Fitting a minibinder to a Bacteroides DUF4248 protein

A surface that mixes methionines and aromatic rings with charged side chains sets a binder two tasks: cover the nonpolar groups, and leave the polar ones with water or a partner. The site on this target, a DUF4248 domain-containing protein from Bacteroides, is such a surface. All structures and outcomes here are computed, so experiments might tell a different story.

The target sequence: MTITNSAYEHKLKGCVRITKIAAMYFRNCSRANMAKKMFITAIKEDKKLHAELLEAGFSFDNDIFIPKQITVIVNNWGYPDDFLINSYRNKRTVDRKNF

The starting design, a helical minibinder of 94 residues: SRRSARRDAREVAQIIAEALRIAQRLRNDPDSSALAKRKAARIIRALRRLAAELRRTGGRSPKVARRLLKRAVKIAVLVFLLLFRENRRRRRRS

Predicted complex (target, then binder):
Amino acid sequence: MTITNSAYEHKLKGCVRITKIAAMYFRNCSRANMAKKMFITAIKEDKKLHAELLEAGFSFDNDIFIPKQITVIVNNWGYPDDFLINSYRNKRTVDRKNF
Amino acid sequence: SRRSARRDAREVAQIIAEALRIAQRLRNDPDSSALAKRKAARIIRALRRLAAELRRTGGRSPKVARRLLKRAVKIAVLVFLLLFRENRRRRRRS
């Protein structure tokens, strides 16, 4: 049985640059640098995620996330476009779809 | 520099506005857990205090603007983590 698929599921397959993942989770930042700062800060604040990423070989010096590390993120946070984020985004997306 | 301070102050304002929108949505959404609503309320108060400090200082000092930016990022991260946790919980229940 398939739970509702996120629009980001295909965008998170394979290896993905940290700036791209950060922009997916921390949308509405004016700059990709700021989304990356928020992403790194969020990893440091989420101790369970941080520990699991380290076990998966993550280092803050890396600029690319491998599939194992991306799986860790998704298991902890869900996909970027989840229900509460979608609720916020659905307000804007519904306006576009009504066009 | 003056240009850097203005840039940082604008970024602080944008971060606060977005974090407030998310926190207010979490507080007002009937599907939010009671814990999430309480945490969102505390975050809203912290964001309003930060906004008042930004207005009072104007972000004119590069050091002050950078300090406010660091605080805004930290508080915004907390609301995003709360949002991700609530999204995860709803997904499992659905």

Each step makes mutations in the best binder so far, the current lead, and is compared with it. Mutations carry forward only when the variant takes over as the lead.

The first step, A76D+E86K+N87I, is predicted to diminish binding. On helix 3, D76 hydrogen-bonds to target N28 but brings a charge against target M38, while K86 reaches target L84 and Y88. I87 cannot make asparagine's hydrogen bond to the backbone of target L84, and helix 1 slips off target M34. Any of these costs could outweigh the new contacts.

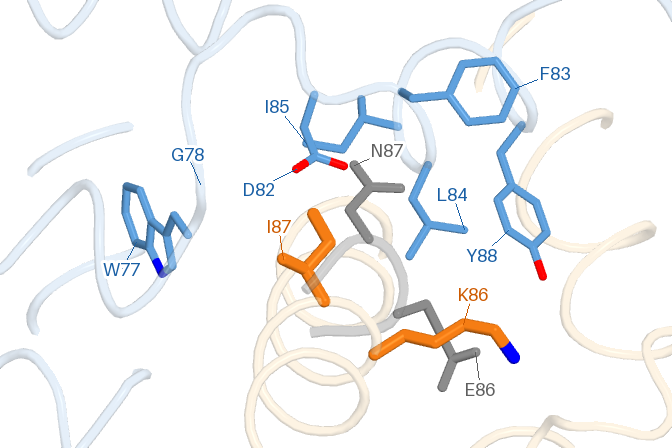
N87I and E86K near target D82, L84, I85 and Y88, with old side chains gray, new ones orange and target residues blue. In every panel, a dashed line is a polar contact in that particular model; only those that persist from model to model count as bonds in the text.

E11K+F84Y comes out far behind in the prediction. On helix 1, K11 loses glutamate's hydrogen bond to target S30, and its positive charge may be unwelcome near target R31. On helix 3, Y84 hydrogen-bonds to the target backbone at N76 and W77 but leaves the rings of target Y25 and F26.

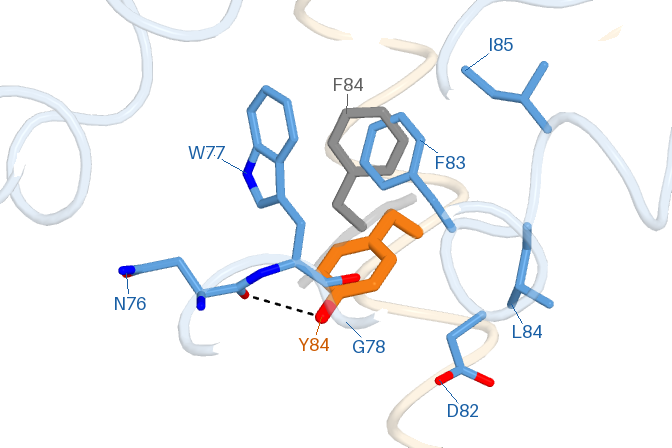
F84Y with target N76, W77 and F83.

R25P+L26E gives a poorer predicted binder. Neither helix 1 position has a firm hold on the target before or after, yet the binder shifts and F84 separates from target F26. Proline may distort the helix, an indirect effect that the contacts cannot establish.

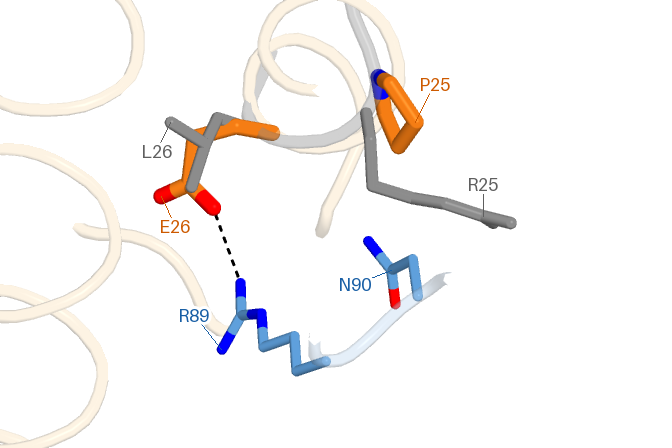
R25P and L26E near target R89 and N90, with the old binder laid onto the new pose.

L78F+F80L, on helix 3, is predicted to be neutral. F78 finds no lasting partner, while L80 rests against target F26 as phenylalanine did. A sizeable aliphatic group seems able to stand in for the ring at position 80.

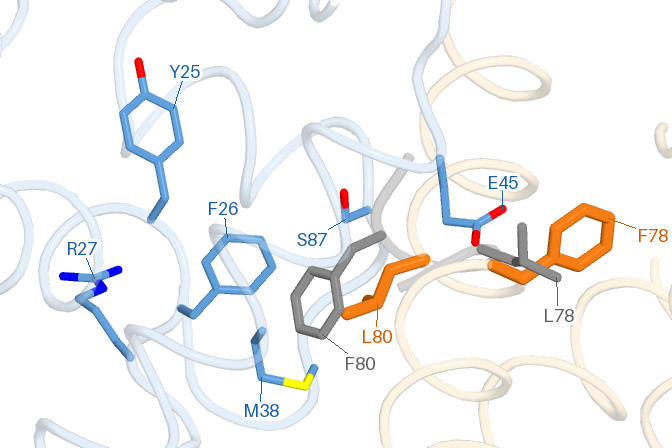
F80L and L78F with target F26, M38 and E45.

E18N+N87R is predicted to boost binding and becomes the current lead. N18 stays against target N28, though without glutamate's hydrogen bond to it. R87 trades a backbone hydrogen bond for a salt bridge with target D81, and in the shifted pose binder R88 meets target W77. A long cation suits this acidic stretch, but the two mutations cannot be credited separately.

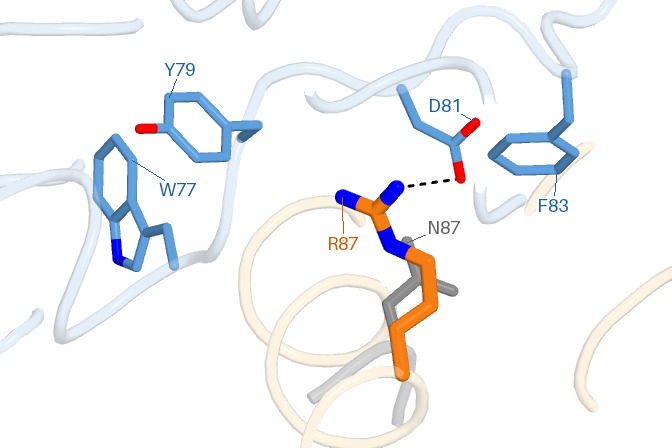
N87R near target W77, D81 and F83, with the old binder laid onto the new pose.

L69F+R87H is predicted to be strongly deleterious. The larger F69 on helix 3 reaches target M34 and K37, but binder I15 loses target M38. Histidine, shorter than arginine and mostly uncharged, touches target D82 and gives up the bridge to target D81. Either the added bulk or the lost charge pair could be responsible.

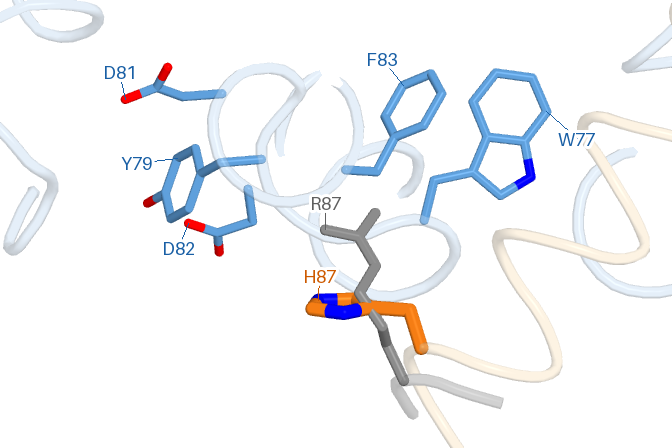
R87H beside target D81, D82 and F83.

With A13L+I15M on helix 1, the design comes out behind in the prediction. Position 13 remains outside the interface. M15 keeps target M38 but loses target M34, and the R87 salt bridge breaks as the binder moves. Flexible methionine may seat this helix less well than branched isoleucine.

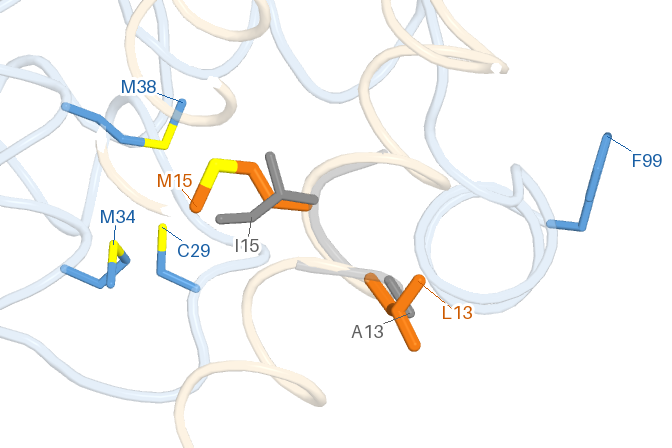
I15M and A13L with target M34 and M38.

I15Y+L81N makes a much poorer predicted binder, with no reliable placement on the target. In the lead, I15 lies against target M34 and M38, and L81 on helix 3 covers target A42 and W77. Tyrosine may crowd the first patch, while asparagine would put a polar amide into the second.

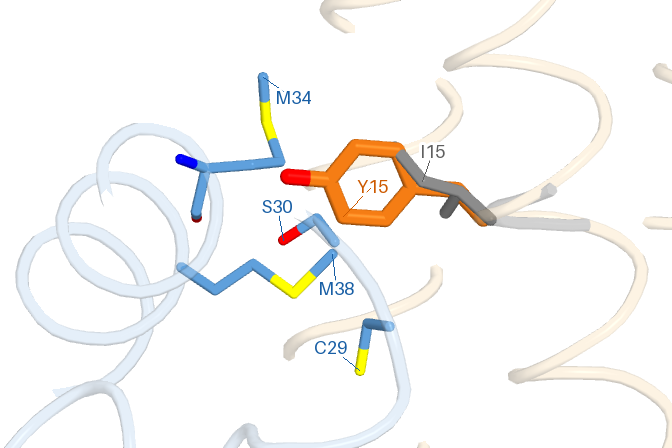
I15Y near target M34 and M38, with the variant laid onto the earlier design's pose.

N18Y+R25L+R88M leaves predicted binding about level. Y18 still touches target N28, L25 gives up target Y88, and M88 keeps target W77 while losing a hydrogen bond to the backbone of target N75. Fresh contacts from binder F80 and L81 may offset these losses and that of I15's packing.

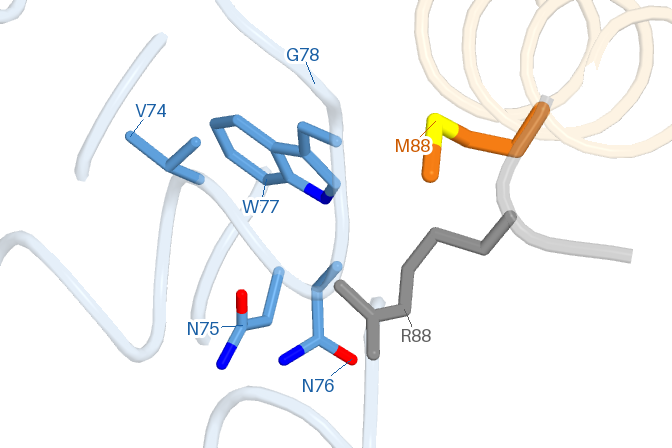
R88M beside target N75, N76 and W77.

V77N+R87G is predicted to diminish binding sharply, and the complex cannot be modelled with confidence. In the lead, V77 on helix 3 nestles among target M38, T41, A42 and E45, where an amide would probably shed water without adequate compensation. Glycine removes the side chain that pairs with target D81 and may also loosen the helix.

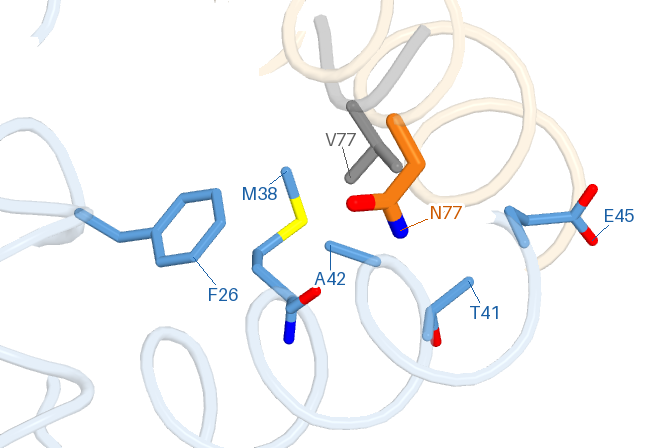
V77N among target M38, T41, A42 and E45.

N28D+K74Y+V77A comes out ahead in the prediction, and all three mutations join the current lead. Y74 replaces lysine's salt bridge to target E45 with a hydrogen bond and lies across target T41 and E45. The smaller A77 keeps target M38 and T41, while binder D28 has no partner. Binder V73, L78 and L81 gain contacts, suggesting that helix 3 settles more snugly, though no single mutation is isolated. The R87 salt bridge disappears, so it is evidently dispensable in this pose.

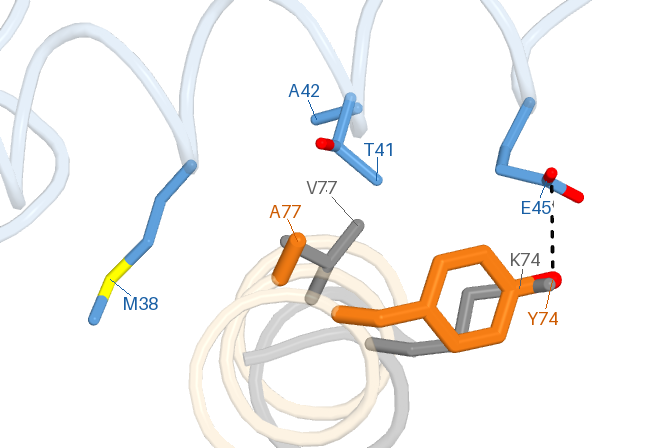
V77A and K74Y with target M38, T41, A42 and E45.

The prediction for V64I+F84V is neutral. Position 64 on helix 3 stays clear of the target. V84 retains target W77 but loses target Y25 and F26, while binder F80 picks up target Y25 and W77. The neighbouring ring appears to cover for the missing one.

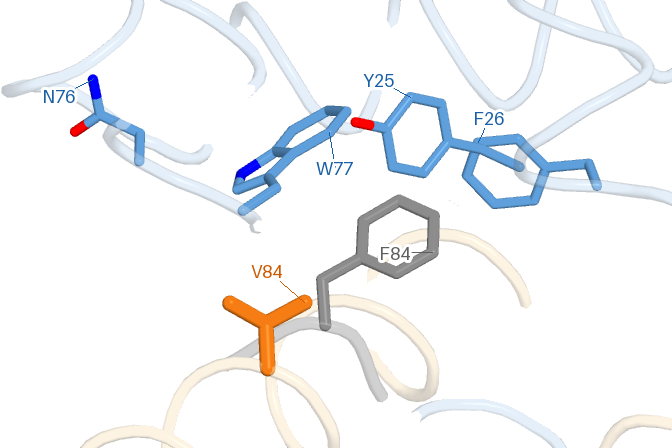
F84V with target Y25, F26 and W77.

E11T+A77L falls far behind in the prediction and yields no trustworthy pose. Threonine cannot maintain the salt bridge that E11 now makes with target R31. Leucine may also be too large for alanine's place against target M38 and T41, wedging the helices apart.

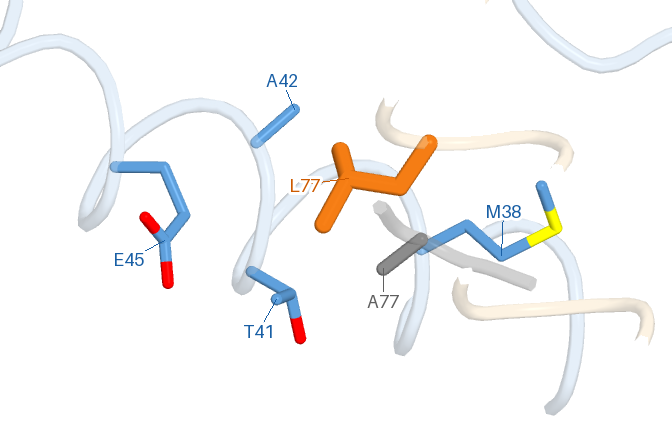
A77L facing target M38, T41, A42 and E45.

Q24R+A46R, on helices 1 and 2, makes no appreciable difference to predicted binding. Neither position engages the target before or after, so the added charges presumably stay in solvent.

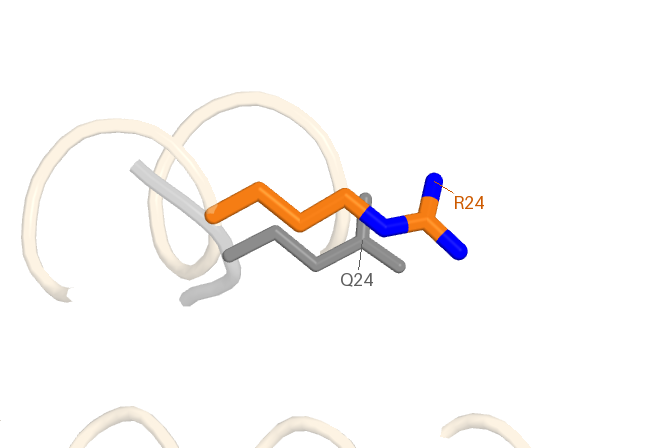
Q24R, with no target residue close enough to be drawn.

L81A+F84I+R88L is predicted to be highly deleterious. A81 no longer reaches target E45, D46 or W77, and binder Y74 loses its packing against target E45. I84 touches target W77 and F83, while L88 removes a positive charge near target K48. Since valine is tolerated at 84, the gap left at 81 is the likeliest cause, although it is not tested alone.

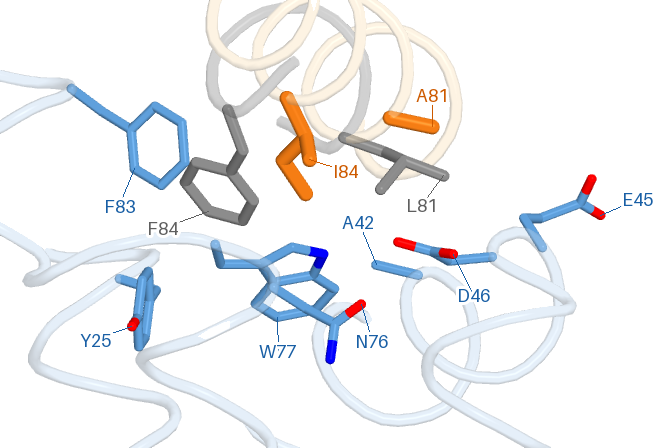
F84I and L81A with target E45, D46, W77 and F83.

Q14H+F84A+R90Q comes out even in the prediction. H14 on helix 1 gains a hydrogen bond to the backbone of target N28, and position 90 remains free. A84 leaves the lead's aromatic partners for target F83, and binder F80 again takes up target Y25 and W77, supporting the idea that it compensates.

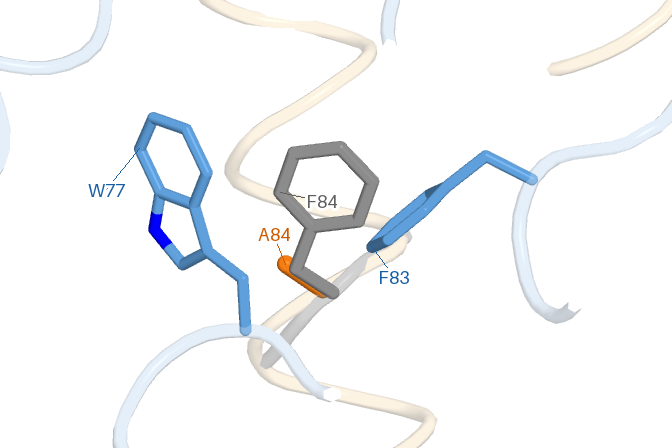
F84A near target W77 and F83, with the old binder laid onto the new pose.

S4Q+E11D+R90Q is predicted to be neutral. D11 preserves the salt bridge with target R31 and adds a hydrogen bond to target S30, suggesting that charge matters more than length here. Q4 makes no lasting contact, and Q90 meets target F83 without evident net benefit.

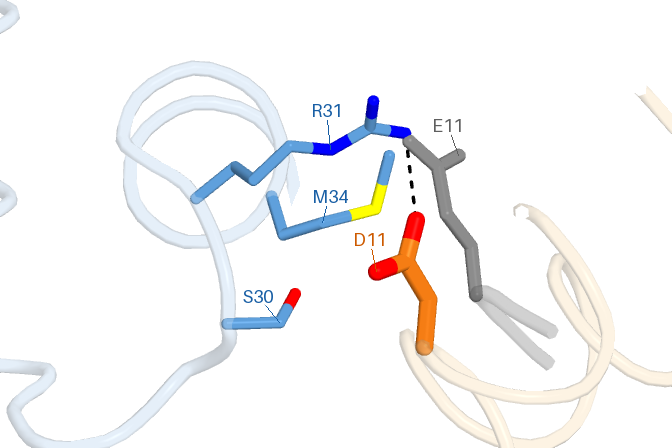
E11D with target S30, R31 and M34.

L78H+F80A+F84R is a far poorer predicted binder, whose position on the target is uncertain. In the lead, L78 touches target E45, while F80 and F84 together cover target Y25, F26, M38 and W77. With both rings gone, neither can substitute for the other, and arginine would bring charge to a largely nonpolar patch. That is a plausible cause, though H78 may contribute.

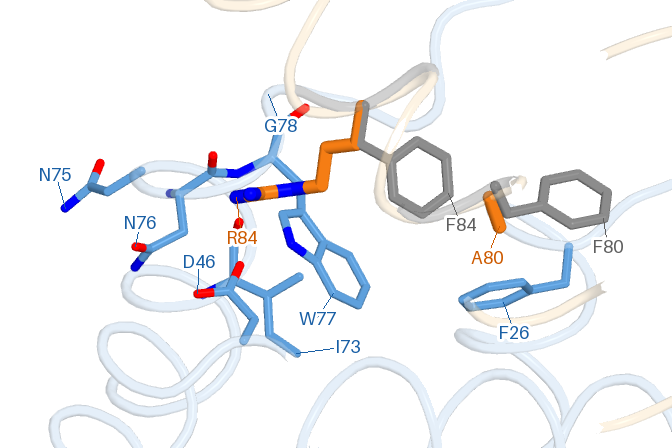
F84R and F80A near target F26, D46 and W77, with the variant laid onto the earlier design's pose.

The best design overall carries E18N+N28D+K74Y+V77A+N87R. It is a far better predicted binder than the start, and its interface is modelled with confidence.

Its sequence: SRRSARRDAREVAQIIANALRIAQRLRDDPDSSALAKRKAARIIRALRRLAAELRRTGGRSPKVARRLLKRAVYIAALVFLLLFRERRRRRRRS

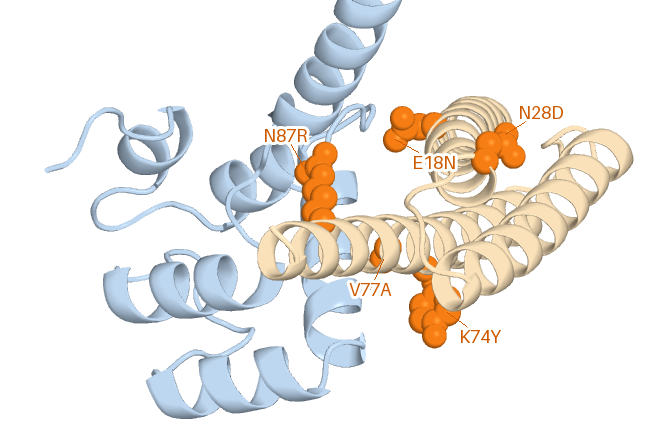
The whole final complex, with the target pale blue, the binder pale orange and side chains that differ from the start as orange spheres.

For this target, the predictions favor a largely nonpolar face on binder helix 3. They favor tyrosine at 74, lying over target T41 and E45, together with a small residue at 77. Leucine at 81 reaches target W77, and a large hydrophobe at 80 covers target F26. Position 84 can shrink to valine or alanine while F80 is present. Binder L69, V73 and A76 extend this face over target M34 and M38.

On helix 1, the favored supports are an acid at 11 for target R31, isoleucine at 15 for target M38, and asparagine at 18 beside target R27 and N28, though 18 also tolerates tyrosine. Arginine at 87 arrives with a predicted gain but has no lasting contact in the final complex.

The predictions argue against a polar or bulkier residue at 77, a small or polar one at 81, removing both rings at 80 and 84, losing the negative charge at 11, and putting proline in helix 1. Each of these warnings is inferred from mutations made in combination.